Scientist: The target is the bacterial small ribosomal subunit protein uS19: MAEKEIFVEPKLLKRITNMNEKGEKFLIKTWSRRSSVIQEMVGHTIAVYNGRIHVPVYVTRDMTGHKLGEFAPTRTFRGHGSKSKERSKAQK

The starting nanobody, numbered sequentially along its chain, is: QLQLVESGGGLVQAGGSMRLSCAASGTIENALTGWHRQAPGKQRELVARITYRWTHYDDSVKGRFTISRDNTKNTVYLQMNSLKVEDTAVYYCAALLAPEEEEFRLIEYWGQGTQVTVSS

Structure prediction before any mutation:
Amino acid sequence: MAEKEIFVEPKLLKRITNMNEKGEKFLIKTWSRRSSVIQEMVGHTIAVYNGRIHVPVYVTRDMTGHKLGEFAPTRTFRGHGSKSKERSKAQK
Amino acid sequence: QLQLVESGGGLVQAGGSMRLSCAASGTIENALTGWHRQAPGKQRELVARITYRWTHYDDSVKGRFTISRDNTKNTVYLQMNSLKVEDTAVYYCAALLAPEEEEFRLIEYWGQGTQVTVSS
């Protein structure tokens, strides 16, 4: 039985793995705020979506175990003030 | 185009303190910002980085230097304490952004540098 439940979006994991195999450090953009920071990400710069733009985050060992979204906080949104849309669909 | 201007450098005695400032011409709230330094005859090396409240320091300065940022003033700071002669270098401010339309590359903006000289 696996004790660790670490989620990393499969597409993100594949990009990290490929770059590590090639020794590349190109920018990686992700929308997956819920992905956990894993050791394979350390030393990469990952641009994490914050609801409006991608914020570049240099990943350090101290970040492992945290979620990527913790490093790209959202700003206070003061748009329309219409009905709450905490649901899904914000057009991007 | 983001422009960065460093200030605050100069001559200081070993054991002393100095604070560098880096004023940006636009918002840096969503940028990866930091300080690098280049001593004579050496490669430019990372000193410290900050994204929001998350910081990283080179081992040679950890515990002595503190990076901070004021997003309302678009300014990055480096507080340098317990300075050593080996901290003598030109200090450069950097800001890295991830443009939405792009490539898989950061856009890098660099200042022109400010000299810090630590005398014994």

Colleague: All structures and outcomes here are computed, so they describe predicted interface quality with no measurement behind them.

Scientist: Comment on whether the binder mutation F104E favours or disfavours predicted binding.

Colleague: It favours predicted binding, and this variant becomes the working design. Position 104 sits in CDR3, where both phenylalanine and glutamate make a backbone-to-backbone hydrogen bond with target L27. Elsewhere, binder A98 comes to rest against target H54, while binder E100 loses its hydrogen bonds to that histidine. The gain may come from the loop settling differently, since the bond at 104 itself is unchanged.

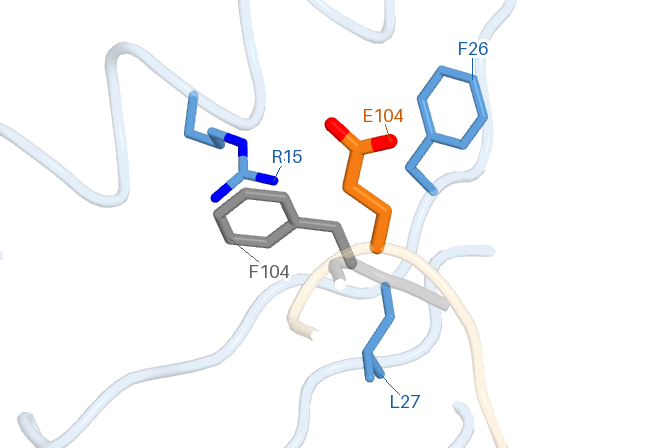
F104E is shown with the old side chain in gray, the new one in orange, and target R15, F26 and L27 in blue. Only one of the repeated predictions is pictured each time, with dashes for its possible hydrogen bonds; only those that persist from model to model count as bonds in the text.

Scientist: Would you be able to tell me whether N30R with R105H damages the interface?

Colleague: Yes, predicted binding suffers badly. Binder N30, in CDR1, lies against target I53 and V55, while binder R105, in CDR3, only grazes target L27. With both mutations, the binder has no reliable placement. A long, charged arginine may suit that hydrophobic patch poorly, but this round cannot separate the two changes.

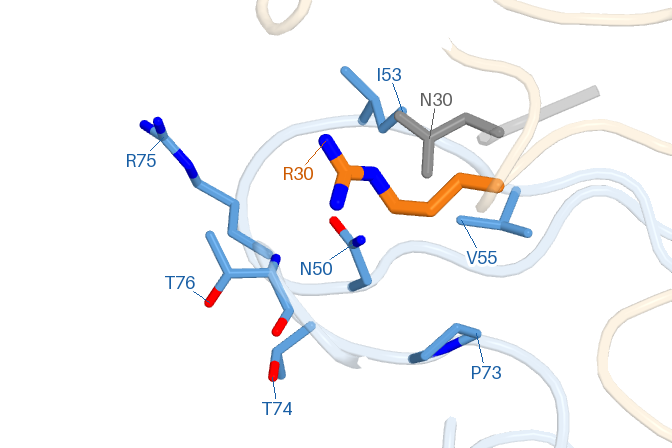
N30R is shown with target residues including I53, V55, P73 and R75.

Scientist: Could A98F cost the binder some of its modelled grip?

Colleague: Yes, the modelled grip loosens sharply. In the working design, A98 of CDR3 fits against target H54, whereas the phenylalanine variant cannot be positioned with confidence. Alanine has only a methyl group, so a plausible reading is that the loop lies too close to the target here to admit a ring.

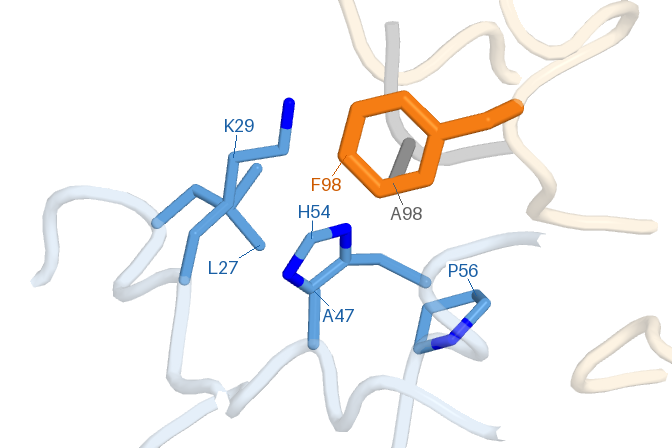
A98F is shown with target L27, K29, A47, H54 and P56.

Scientist: Is the variant with W54Y and P99D expected to bind less well than the working design?

Colleague: Yes, it is expected to bind far less well. Binder W54, in CDR2, rests on M63 and F71 in helical parts of the target, and the backbone of binder P99, in CDR3, hydrogen-bonds to target K29. The variant has no dependable bound arrangement. It shrinks an aromatic side chain and adds charge to an already acidic loop, and either could be responsible.

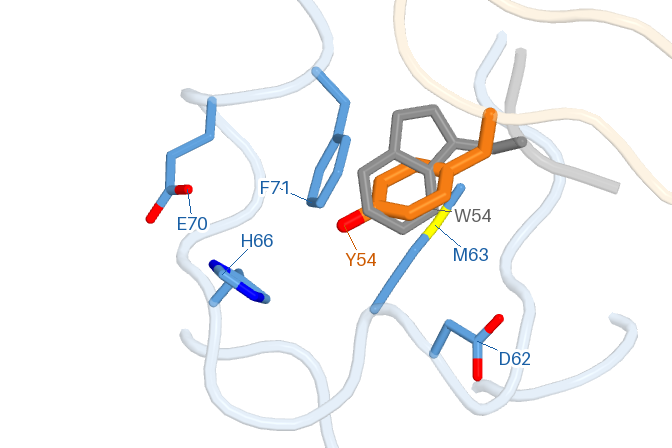
W54Y is shown with target D62, M63, H66, E70 and F71.

Scientist: Does R105L favour or disfavour binding in the predictions?

Colleague: It strongly disfavours predicted binding. Binder R105 only brushes target L27, yet with leucine there the complex becomes uncertain. So slight a contact does not explain the loss. The arginine might support the shape of CDR3 or offset its run of glutamates.

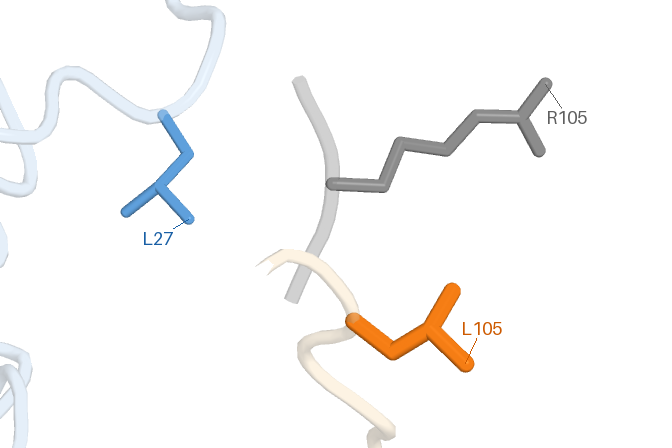
R105L is overlaid on the working design's pose, with target L27.

Scientist: Can you tell me whether W54M together with H56V damages the interface?

Colleague: Yes, binding is predicted to suffer greatly. Both positions are in CDR2, where W54 meets target M63 and F71, and H56 meets target Y58 and T60. The variant gives no trustworthy contacts to compare. Replacing two flat rings with a flexible chain and a short branched one may remove useful packing, though the share of each is unclear.

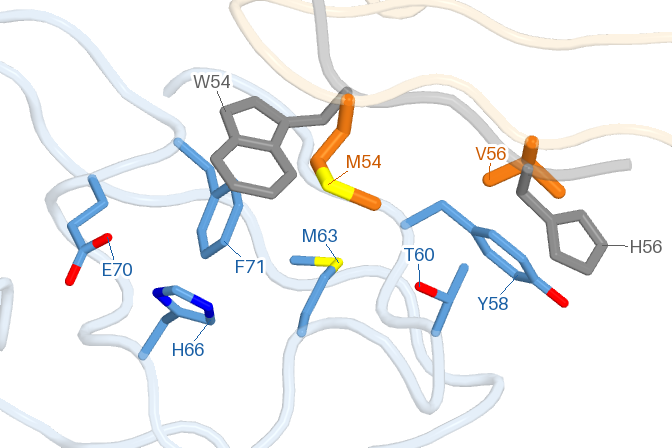
W54M and H56V are shown with target residues including Y58, T60, M63 and F71.

Scientist: Could A31P loosen the predicted hold on the target?

Colleague: Yes, the predicted hold is much weaker. Binder A31, in CDR1, makes only marginal contact with target P56, and the proline variant finds no convincing position. Proline restricts the backbone and removes its amide hydrogen, so it may distort the loop between binder N30 and L32, both of which lean on the target.

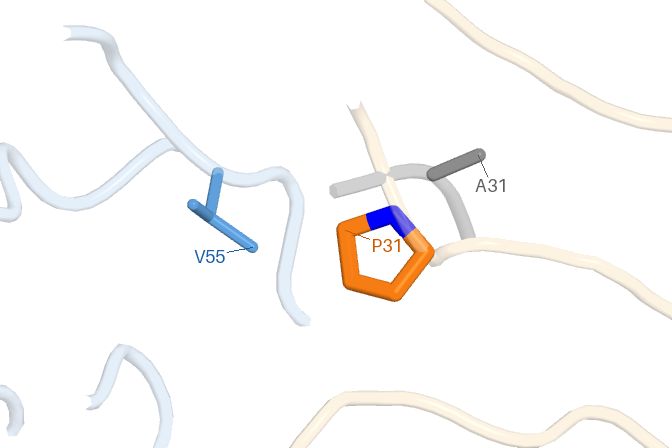
A31P is overlaid on the working design's pose, with target V55.

Scientist: Does the variant with E29D and E104G bind less well in the model?

Colleague: Yes, modelled binding is far worse. Binder E29, in CDR1, forms a salt bridge with target R75, and binder E104 has its backbone bond to target L27. After the mutations, the binder's placement is unresolved. Aspartate may be too short for the salt bridge, or glycine may leave CDR3 too flexible, but neither mutation is tested alone.

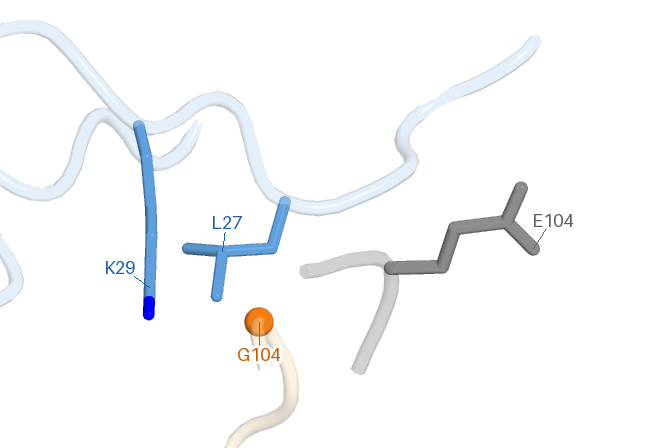
E104G is overlaid on the working design's pose, with target L27 and K29.

Scientist: Comment on whether H56V alone favours or disfavours predicted binding.

Colleague: It disfavours predicted binding. Histidine touches both target Y58 and T60, whereas valine keeps only T60, and the binder shifts. Valine probably lacks the reach and flat face to meet the tyrosine. The loss is smaller than with W54M included, which suggests that the methionine does harm of its own in that pair.

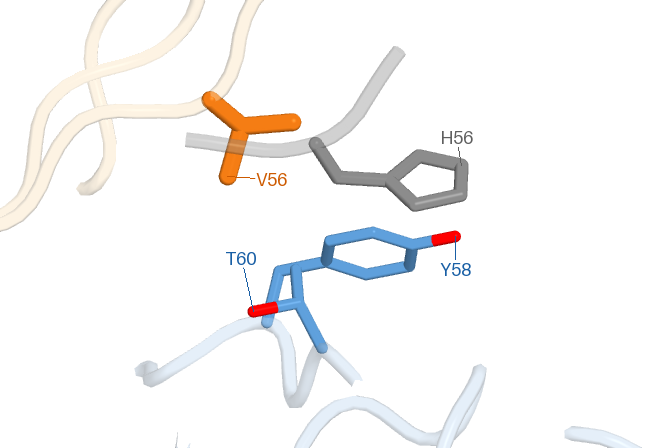
H56V is shown with target Y58 and T60.

Scientist: Would H56I damage the interface?

Colleague: Yes, binding is expected to suffer. The histidine's contacts with target Y58 and T60 give way to a complex too uncertain to read. Isoleucine is larger than valine, so a little more hydrocarbon does not appear to replace what histidine offers, whether that is shape or polarity.

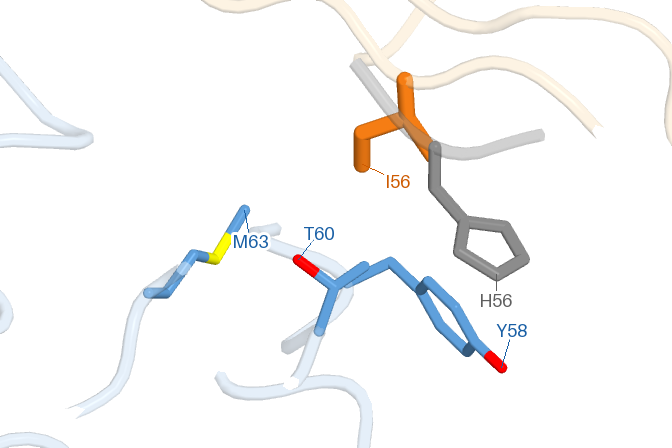
H56I is shown with target Y58, T60 and M63.

Scientist: Could H56F with E101S cost the binder some of its computed grip?

Colleague: Yes, the computed grip loosens a great deal. Binder H56 sits against target Y58 and T60, while binder E101, in CDR3, scarcely reaches target K29. The variant cannot be placed reliably. Phenylalanine keeps a ring but lacks histidine's nitrogens, and serine removes a negative charge near a lysine. Either may matter, so the phenylalanine cannot be judged separately.

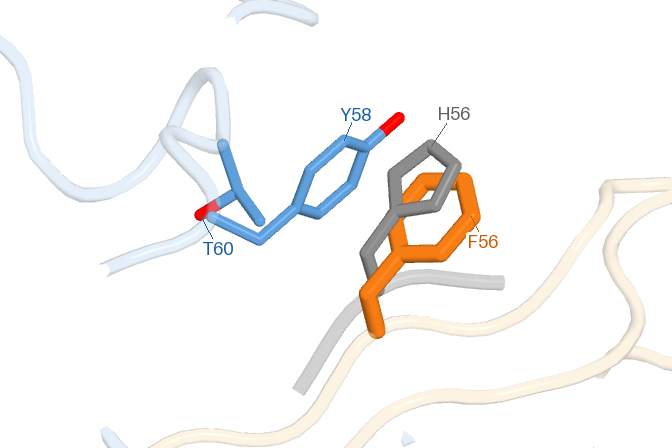
H56F is shown with target Y58 and T60.

Scientist: Is W54Y on its own predicted to bind less well than the working design?

Colleague: Yes, it is predicted to bind less well. Tyrosine still lies against target M63 and F71, as tryptophan does, but binder T51 loses its hydrogen bond to the backbone of target P56. The larger tryptophan may seat CDR2 so that this bond can form. The loss is milder than when P99D accompanies it.

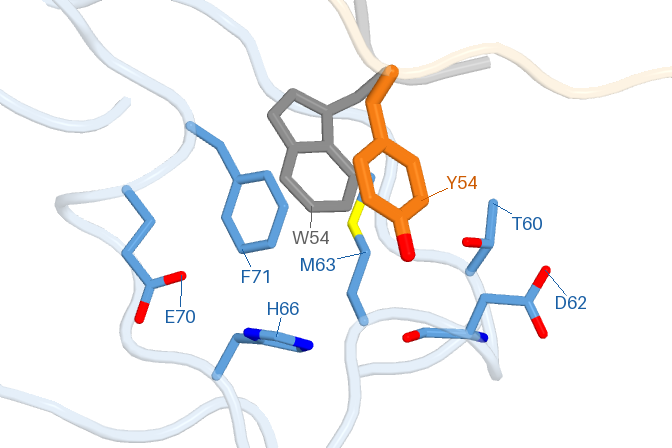
W54Y is shown with target residues including T60, M63, E70 and F71.

Scientist: Does P99Q favour or disfavour modelled binding?

Colleague: It favours modelled binding, and the working design now carries F104E and P99Q. The proline's backbone bond to target K29 goes, and glutamine has no consistent target contact. The binder shifts, bringing its L96 against target P56 and its A98 and E104 against target I53. Meanwhile, binder N30 leaves target V55, binder A98 leaves target H54, and binder E104 loses its backbone bond to target L27. These exchanges do not clearly explain the gain, though removing proline may let CDR3 adopt a more comfortable shape.

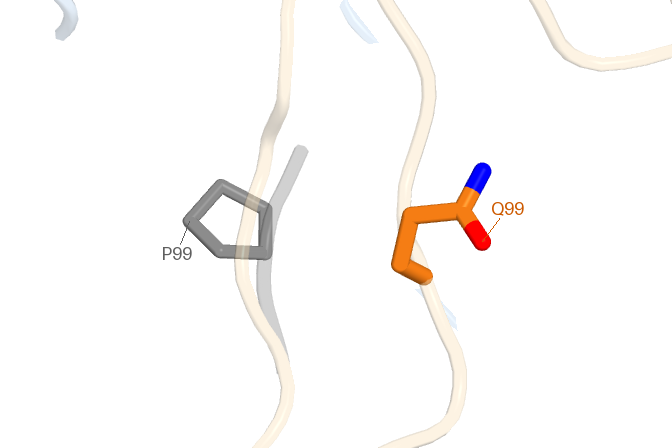
P99Q is shown with the earlier binder overlaid on the variant's pose and no target residue near enough to draw.

Scientist: Would you be able to tell me whether Q99D damages the interface?

Colleague: Yes, predicted binding suffers severely. Binder Q99 has no persistent contact to lose, yet aspartate leaves the bound arrangement in doubt. Proline and glutamine are both neutral, so another negative charge just before binder E100, E101 and E102 may unsettle the loop. That could also contribute to the large loss with W54Y and P99D together.

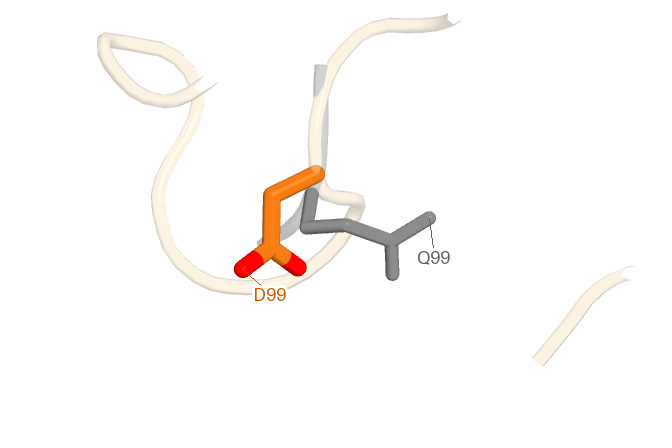
Q99D is shown with no target residue near enough to draw.

Scientist: Could L97F cost the binder some of its predicted grip?

Colleague: No, the predicted grip stays about as before, and the working design keeps leucine. Either residue at this CDR3 position only skims target P56. The binder does shift: its N30 regains target V55, its A98 moves from target I53 to H54, and its Q99 backbone bonds to target K29. In return, binder L96 leaves target P56 and binder E104 leaves target I53. The gains and losses may roughly cancel.

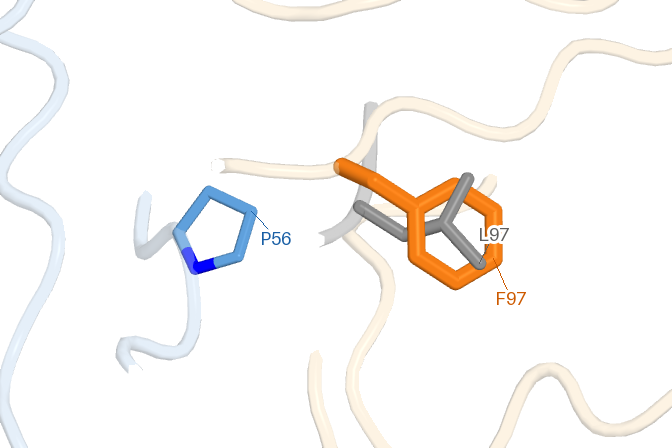
L97F is shown with target P56.

Scientist: Is the L32Y variant expected to bind less well than the working design?

Colleague: Yes, its expected binding is much poorer. Binder L32, in CDR1, nestles against P56 and Y58 on a target strand, and with tyrosine no credible complex emerges. The longer, rigid ring and its hydroxyl probably fit poorly in a space that suits a compact hydrophobic side chain.

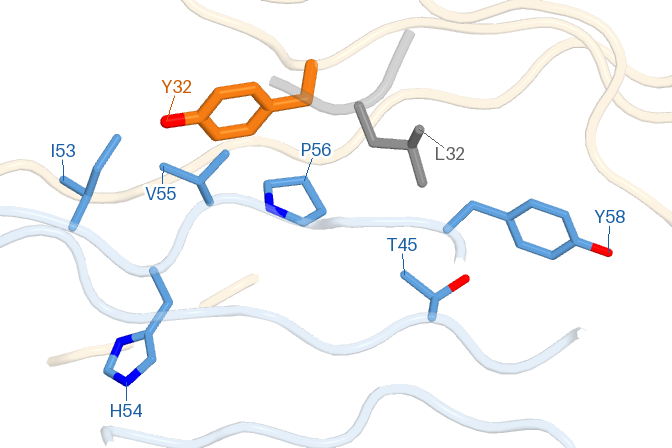
L32Y is shown with target residues including V55, P56 and Y58.

Scientist: Comment on whether T55P with L97F favours or disfavours predicted binding.

Colleague: The pair favours predicted binding, and both mutations join the working design. Binder position 55, in CDR2, only grazes target T60 before and after, as binder position 97 does target P56. The binder shifts, gaining and losing the same contacts as with L97F alone, including the new bond from its Q99 backbone to target K29. Since L97F alone is about neutral, T55P appears to supply the improvement, at least alongside F97. The contacts do not show why, but proline may steady the backbone between binder W54 and H56.

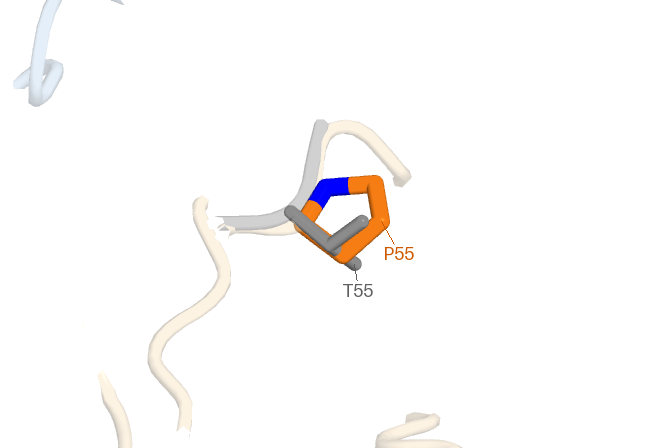
T55P is shown with no target residue near enough to draw.

Scientist: Which design comes out best overall?

Colleague: The one with T55P, L97F, P99Q and F104E. Its interface is modelled with confidence, and it is predicted to bind far better than the start. Its sequence is: QLQLVESGGGLVQAGGSMRLSCAASGTIENALTGWHRQAPGKQRELVARITYRWPHYDDSVKGRFTISRDNTKNTVYLQMNSLKVEDTAVYYCAALFAQEEEEERLIEYWGQGTQVTVSS

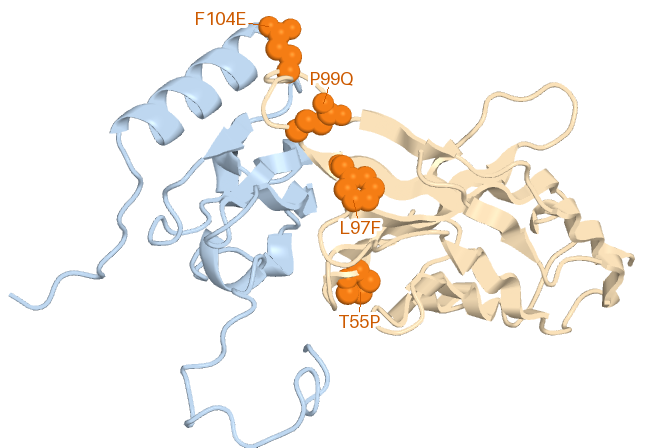
The whole final complex is shown with the target in pale blue, the binder in pale orange, and side chains that differ from the start as orange spheres.

Scientist: What does this target want from a binder?

Colleague: The predictions favour close packing along the target's stretch from I53 to T60. In the final design, binder N30 meets target I53 and V55, binder A98 meets target H54, and binder R49 meets target Y58. Binder L32 and L106 rest on target P56, whose backbone hydrogen-bonds with binder T51. A small residue at 98 and leucine at 32 are preferred to the aromatic replacements tried.

In CDR2, they favour tryptophan at 54, covering target M63, E70, F71 and P73, and histidine at 56, against target Y58 and T60. Proline suits the position between them when F97 is present, and binder Y52 adds contact with target V55 and P73.

CDR3 works largely through its backbone, with binder Q99, E100 and E102 bonding to target K29, and binder E104 bonding to target L27 while touching target F26. Here the predictions prefer glutamine at 99 and glutamate at 104.

They argue against tyrosine at binder position 54, valine or isoleucine at 56, proline at 31, aspartate at 99 and leucine at 105. Those last three replace residues that hardly touch the target, so a sparse contact is no assurance that a position is free to change.